Side-chain changes in a nanobody designed against a tRNA-binding domain

The surface covered by this nanobody is a patchwork of loops, strands and a short stretch of helix, with charged and nonpolar side chains lying close together. It belongs to the tRNA-binding domain of the phenylalanine--tRNA ligase beta subunit from Thermotoga maritima. Every structure and effect described here is computed rather than measured.

The target sequence is: FNVSGEIITARVIERFDHPASEKLIVCKVDTGKRIYTVITADKTVNEGDYVILALEGATLNNGLKIEPREFKGVISEGMLCSLEELGLEEKSDRVYRFPDPVELGVNVV

The starting nanobody sequence is: QLQLVESGGGLVQAGGSMRLSCAASRNAFSYEVGWHRQAPGKQRELVAKILEHVTSYADSVKGRFTISRDNTKNTVYLQMNSLKVEDTAVYYCAAYDVDSDDYYWGQGTQVTVSS

A model of the two together, with the target as the first chain:
Amino acid sequence: FNVSGEIITARVIERFDHPASEKLIVCKVDTGKRIYTVITADKTVNEGDYVILALEGATLNNGLKIEPREFKGVISEGMLCSLEELGLEEKSDRVYRFPDPVELGVNVV
Amino acid sequence: QLQLVESGGGLVQAGGSMRLSCAASRNAFSYEVGWHRQAPGKQRELVAKILEHVTSYADSVKGRFTISRDNTKNTVYLQMNSLKVEDTAVYYCAAYDVDSDDYYWGQGTQVTVSS
Repeated sequence: FNVSGEIITARVIERFDHPASEKLIVCKVDTGKRIYTVITADKTVNEGDYVILALEGATLNNGLKIEPREFKGVISEGMLCSLEELGLEEKSDRVYRFPDPVELGVNVV
Repeated sequence: QLQLVESGGGLVQAGGSMRLSCAASRNAFSYEVGWHRQAPGKQRELVAKILEHVTSYADSVKGRFTISRDNTKNTVYLQMNSLKVEDTAVYYCAAYDVDSDDYYWGQGTQVTVSS
């Protein structure tokens, strides 16, 4: 599999509805060194979740290259990954959450 | 400009299965892609949709239809099992760009379920 770049452990510290889209939520995601704004369609993501954050320049298993993107006035600085994007499952239906707290800012690839 | 091409339709016996494909001209992971259908004399209705990993289904197809996506092929699928005569319709693929509110539609593929 061809997964590369900065793909790290992080924690969702704030989660709120996107002000202009009913399909999206906005998360503040803490990597231990920075807090990033990250948009996701997965409304089951909540404050306190430990997640996998792919940052600018990362390449995921599906060939998607991560870059900052604006969605209706809010800039998303990365992507919350499922195991499918990491090539660890054939199909995933939501953002991956670690079952227990993990050290933040650790590269998972 | 995103282009969508549906395929996989045809004639099938009630109780049978069929898989529809919606090939996108480029990566459409950030689009909400949906299957809609229009039976003769009825309004077009949403059947299933997918945005990133999130799926949803019309009540009439839950448990029988599955929407899925293969981003390496830029293709969204609709697996239709346990087909009924009332599933007969033209099936359309649509993609909604969440950022621009633009919609893109395919030309449709006929699905006919015979008893």

Residues are numbered sequentially along each chain, not by an antibody scheme. The binder meets the target mainly through its three variable loops, CDR1, CDR2 and CDR3. Each trial makes one change to the baseline, the best design up to that point, and is compared with it.

The first trial is Tyr96Glu, in CDR3, where the tyrosine rests against Lys23 of the target. For binding, the change is predicted to be beneficial, and it enters the baseline. Glu96 forms a salt bridge with Lys23, and the binder's Lys49 no longer lies close to that like-charged target residue. Both the new charge pair and the relief of repulsion may contribute.

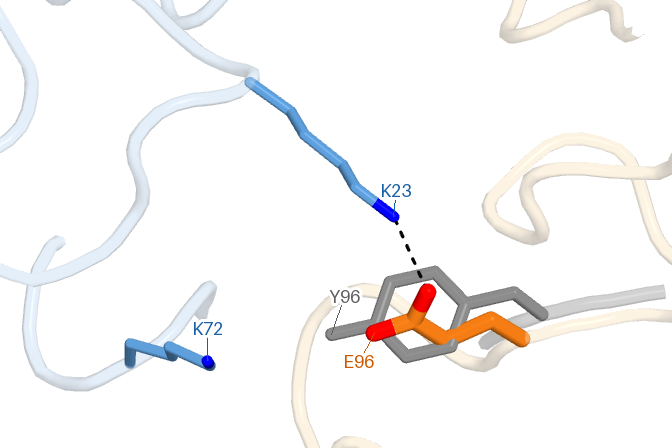
Tyr96Glu beside target Lys23 and Lys72, with the old side chain in gray, the new one in orange and target residues in blue. Each close-up shows one of several predicted models, with close polar atoms joined by dashes; the description keeps to bonds found in a majority of the models.

The second trial, His53Tyr, alters a CDR2 histidine that lies against target Glu84, Glu85 and Asp93 and hydrogen bonds to Glu85. The model expects binding to fall, so His53 stays. The tyrosine touches target Met79, Glu85, Arg94 and Val95 and bonds to the backbone of Leu80. Meanwhile, binder Glu52 loses its hold on target Ala41, and binder Thr72 parts from target Asn62. The larger ring probably finds room at the expense of other contacts.

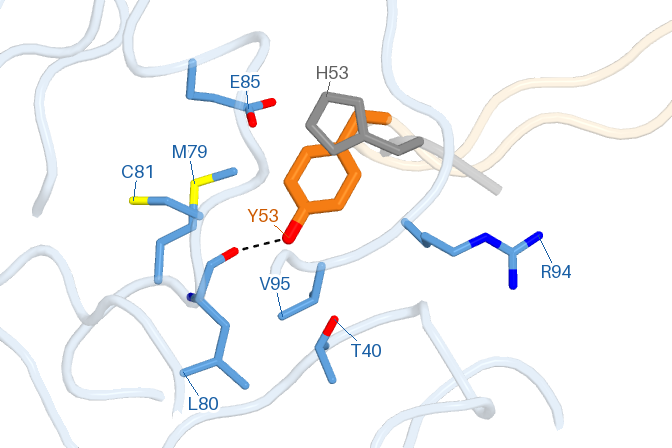
His53Tyr, with target residues including Met79, Leu80, Glu85, Arg94 and Val95.

In the third trial, Asp99Val replaces a CDR3 aspartate that leans on target Phe71 and hydrogen bonds to the backbone of Lys72. The mutant looks like a large step backward in predicted binding and is set aside. The model cannot place it on the target with confidence, so there are no new contacts to read. A valine side chain cannot accept a hydrogen bond, which suggests that the link to the target backbone matters.

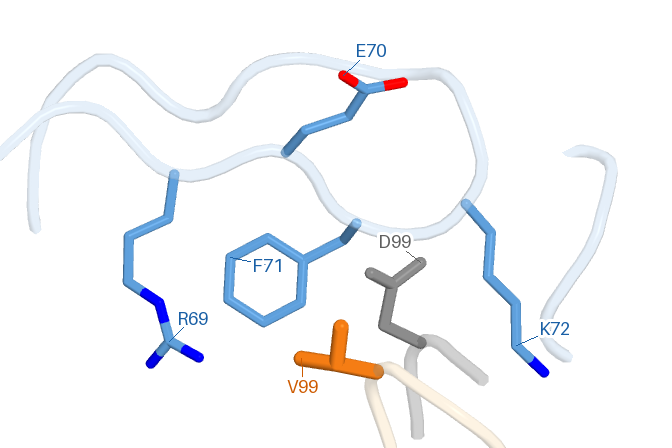
Asp99Val, with target Arg69, Glu70, Phe71 and Lys72.

The fourth trial, Glu52Asp, shortens a CDR2 side chain that touches target Ala41 and hydrogen bonds to its backbone. Modelled binding is likely worse than that of the baseline, which keeps Glu52. The aspartate only grazes target Ala41 and Met79. Binder Leu51 loses contact with target Lys23, binder His53 trades target Asp93 for Arg94, and binder Thr66 meets target Lys91. Since the charge is unchanged, the probable cause is reach: with one methylene fewer, the carboxylate misses the backbone.

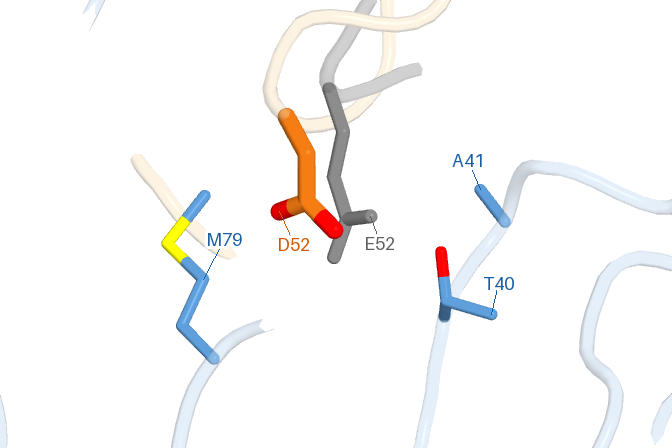
Glu52Asp, with target Thr40, Ala41 and Met79.

The fifth trial is Phe29Leu, in CDR1, where the ring sits against target Leu64 and Met79. The change greatly decreases the binder's predicted affinity and is not kept. No reliable arrangement of the complex emerges. Leucine is also nonpolar, so this patch seems to need the size or flat face of the ring as well as its hydrophobicity.

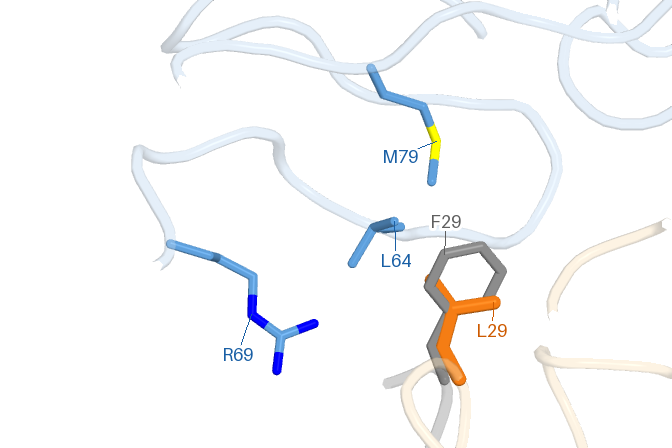
Phe29Leu, with target Leu64, Arg69 and Met79.

The sixth trial, Glu32Tyr, concerns a CDR1 glutamate that lies along target Lys23 and forms a salt bridge with it. In silico, the variant's affinity declines sharply relative to the baseline, and Glu32 remains. The binder's position becomes uncertain. Tyrosine takes a negative charge away from the lysine and adds bulk, and either could be responsible.

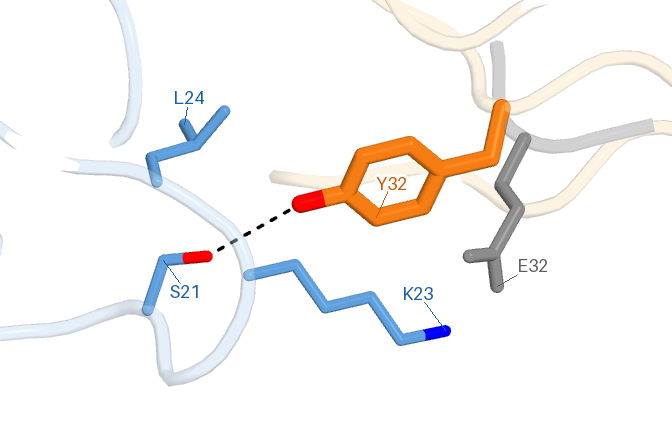
Glu32Tyr, with target Ser21, Lys23 and Leu24.

In the seventh trial, Leu51Ala trims a CDR2 leucine that contacts target Lys23 and Ala41. For binding, the change is predicted to be very harmful, and it is dropped. The model finds no convincing way to seat this variant. Leucine plausibly fills the space between the lysine's hydrocarbon stem and Ala41, a gap that a methyl group could not span.

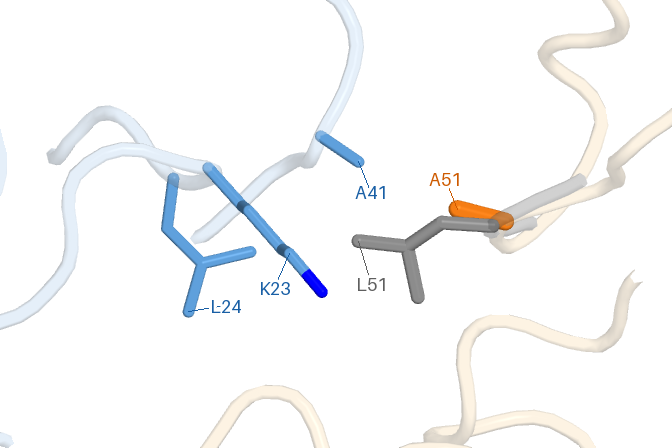
Leu51Ala, with target Lys23, Leu24 and Ala41.

The eighth trial, Glu32Trp, returns to the CDR1 glutamate paired with target Lys23. The model expects binding to fall steeply, and the baseline stands. As with tyrosine, no dependable complex results. Both aromatic replacements are large and uncharged, so they cannot separate the cost of crowding from that of the missing salt bridge.

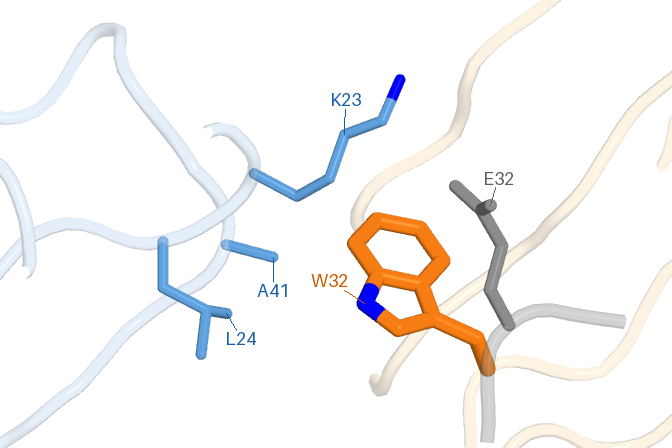
Glu32Trp, with target Lys23, Leu24 and Ala41.

The ninth trial, Phe29Gly, removes the CDR1 side chain that covers target Leu64 and Met79. In the prediction this mutant looks like a major setback, and Phe29 is retained. Its placement on the target is unresolved. Glycine offers the nonpolar patch no side chain and may also loosen the loop, but the similar result with leucine points to loss of the ring as the shared cause.

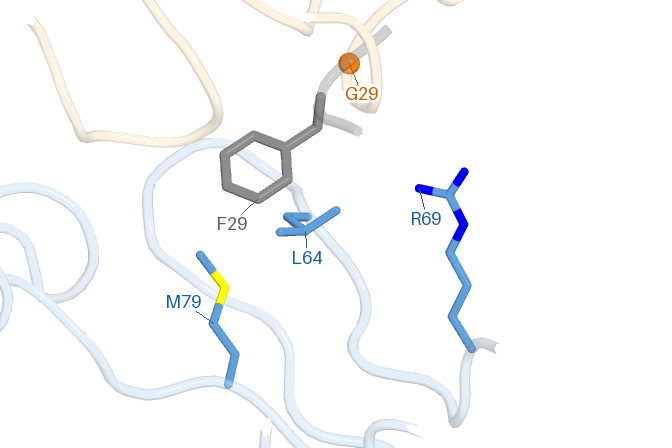
Phe29Gly, with target Leu64, Arg69 and Met79.

The tenth trial is Glu52Arg, at the CDR2 position that bonds to the backbone of target Ala41. Computed binding is likely far worse than that of the baseline, and the change is discarded. There is no trustworthy geometry to inspect. A carboxylate accepts hydrogen bonds, whereas the arginine side chain donates them, so it presumably cannot engage the same backbone group.

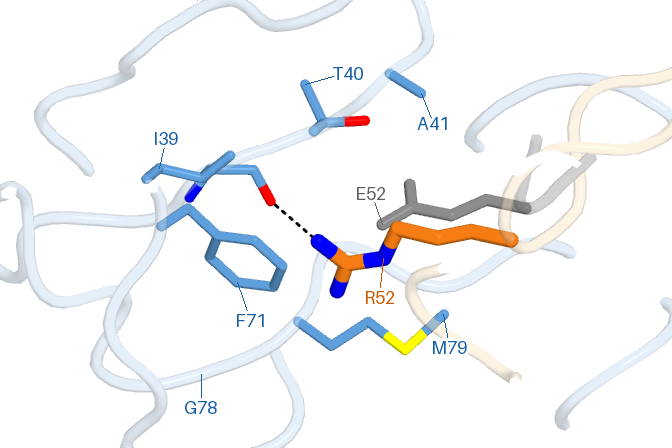
Glu52Arg, with target residues including Thr40, Ala41, Phe71 and Met79.

In the eleventh trial, Glu96Gln puts an amide in place of the CDR3 carboxylate that pairs with target Lys23. The change strongly decreases the binder's expected affinity, so Glu96 stays. The model no longer settles on a binding mode. Glutamine has nearly the shape of glutamate, which implicates the charge. The starting tyrosine is neutral too, but its broad ring can lie against the lysine, a partial substitute that glutamine may lack.

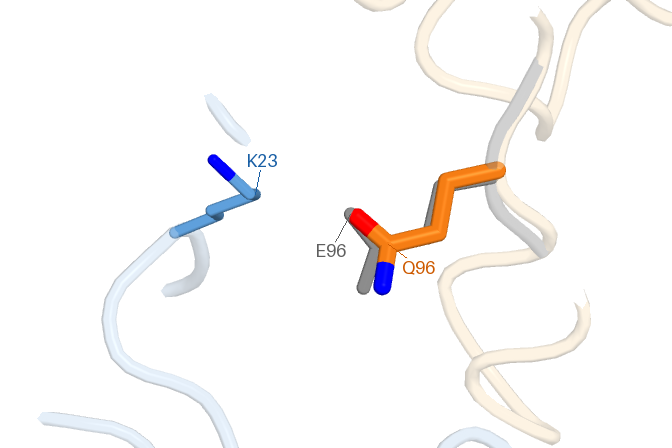
Glu96Gln, with target Lys23.

The twelfth trial, Asp99Trp, revisits the CDR3 aspartate that meets target Phe71 and the backbone of Lys72. In silico, affinity drops far below that of the baseline, and the variant is left behind. It cannot be positioned with any assurance. An indole ring might in principle stack on Phe71, but as with valine, nonpolar surface appears to be a poor exchange for a small hydrogen bond acceptor.

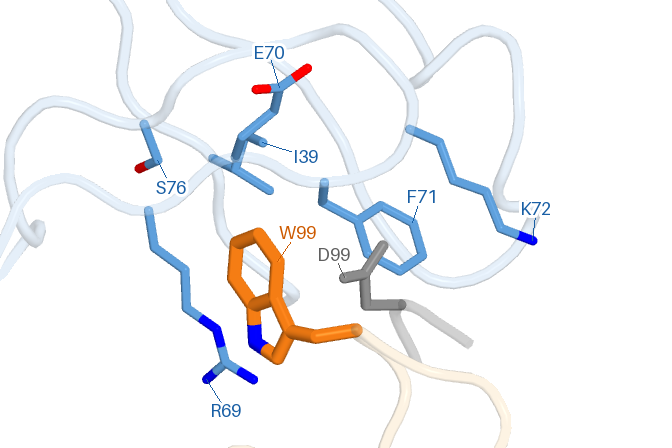
Asp99Trp, with target residues including Arg69, Glu70, Phe71 and Lys72.

The thirteenth trial, Glu32Asp, shortens the CDR1 acid that forms a salt bridge with target Lys23. For binding, the change is predicted to be of little consequence, and the baseline keeps Glu32. Aspartate preserves both the packing and the salt bridge, perhaps because the flexible lysine can adjust to it. Read alongside the aromatic variants, this suggests that position 32 needs an acid of either length, unlike position 52, whose partner is a less mobile backbone.

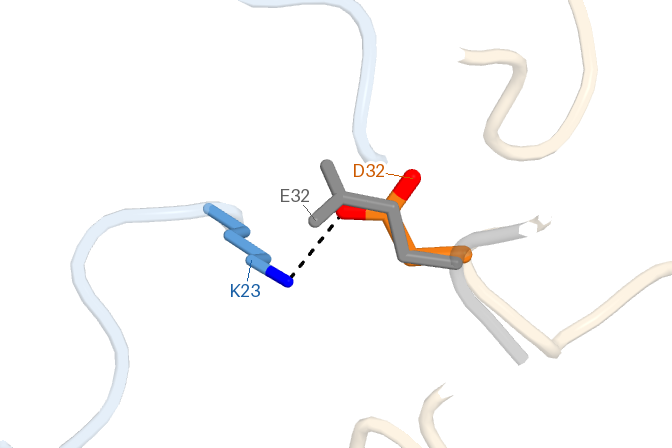
Glu32Asp, with target Lys23.

The fourteenth trial is Ser30Phe, in CDR1. The serine, which hydrogen bonds to target Arg69 in the starting design, touches target Phe71 in the current baseline. The model expects binding to rise, and Phe30 joins Glu96 in the baseline. The new ring lies against both Arg69 and Phe71. An aromatic face suits the flat guanidinium group of an arginine as well as another ring, and it probably buries more surface than serine can.

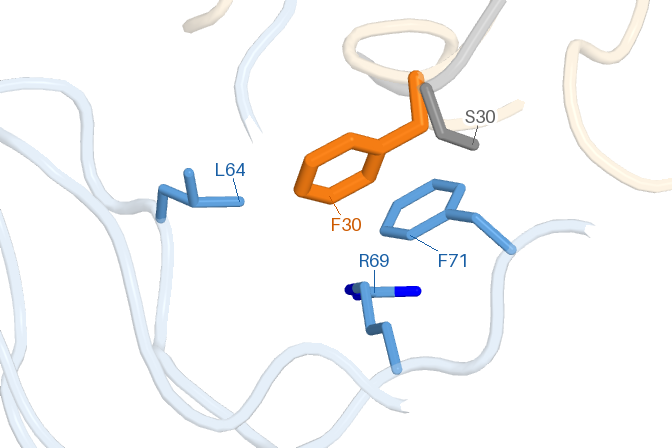
Ser30Phe, with target Leu64, Arg69 and Phe71.

In the fifteenth trial, Asp99Thr replaces the CDR3 aspartate, which still contacts target Phe71 and bonds to the Lys72 backbone. The mutant looks like a step backward in modelled binding and is not adopted. Threonine touches target Arg69, Glu70 and Phe71, and binder Asn71 gains contact with target Asn62, but the backbone bond is gone. That loss could account for all three results at this position. The hydroxyl may explain why threonine costs less than the similarly shaped valine, although the two start from different baselines.

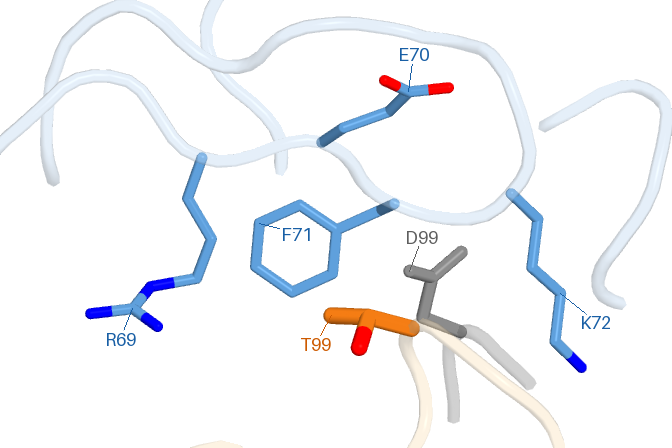
Asp99Thr, with target Arg69, Glu70, Phe71 and Lys72.

The sixteenth trial, Glu52Lys, reverses the charge of the CDR2 glutamate that reaches the backbone of target Ala41. Predicted binding is likely much worse than that of the baseline, which is unchanged. The model offers no firm placement. Lysine, like arginine, cannot accept the hydrogen bond, and aspartate seems too short to make it, so the position appears to demand both an acceptor and sufficient length.

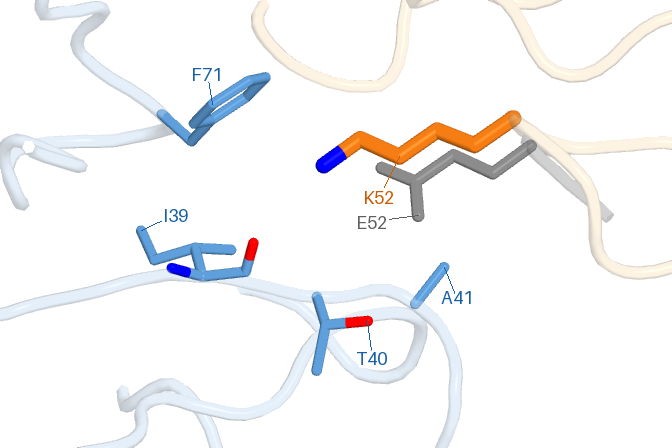
Glu52Lys, with target Ile39, Thr40, Ala41 and Phe71.

The seventeenth trial, Ala28Thr, alters a CDR1 alanine that has no consistent contact with the target. The change increases the binder's predicted affinity and is carried forward. Threonine makes no lasting contact either, but binder Glu52 gains a hydrogen bond to target Thr40, and Asn71 of the binder's framework comes against target Asn62. A small shift in loop shape is possible, though the contacts do not show how the effect arises.

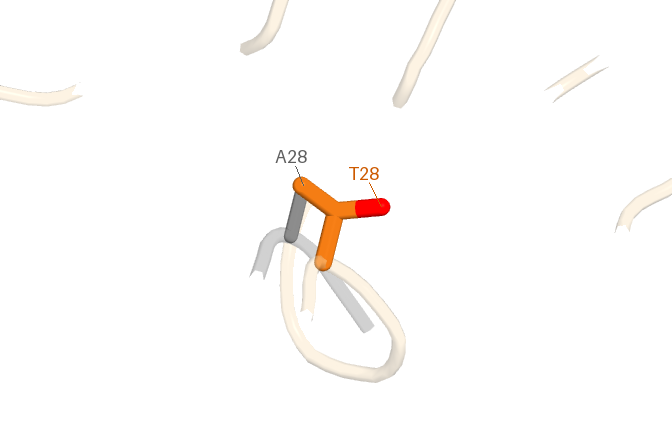
Ala28Thr, with no target residue near enough to be drawn.

The best design of the series is Ala28Thr/Ser30Phe/Tyr96Glu. Its predicted binding is far better than that of the starting design, and its interface is modelled with moderate confidence.

Its sequence is: QLQLVESGGGLVQAGGSMRLSCAASRNTFFYEVGWHRQAPGKQRELVAKILEHVTSYADSVKGRFTISRDNTKNTVYLQMNSLKVEDTAVYYCAAEDVDSDDYYWGQGTQVTVSS

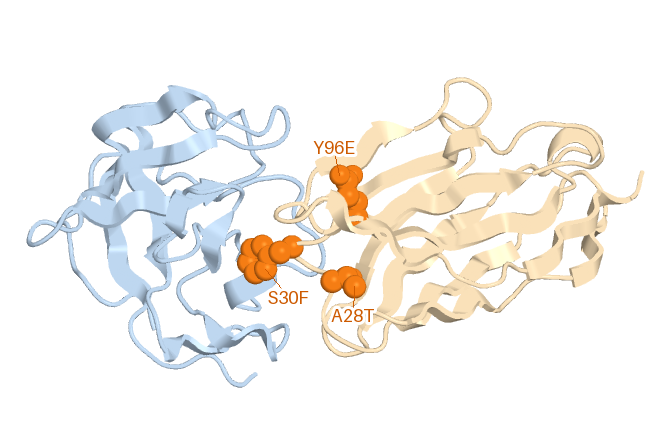
The whole final complex, with the target in pale blue, the binder in pale orange and the side chains changed by Ala28Thr/Ser30Phe/Tyr96Glu as orange spheres.

The predictions favor a binder that surrounds target Lys23 with negative charge, using glutamate at position 96 and either acid at 32, with Leu51 packed alongside. Over the patch formed by target Leu64, Arg69, Phe71 and Met79, they favor phenylalanine at binder positions 29 and 30. They also favor carboxylates that meet the target backbone, Glu52 at Ala41 and Asp99 at Lys72, together with histidine at 53 beside target Glu85 and, for less clear reasons, threonine at 28. The salt bridge from binder Asp101 to target Lys72 appears in both the starting and final designs, but no trial tests it.

The changes to avoid, on the same predictions, are neutral or aromatic replacements for the acids around target Lys23, smaller side chains at binder positions 29 and 51, a shorter or positive one at 52, tyrosine at 53, and any change at 99 that gives up the backbone hydrogen bond.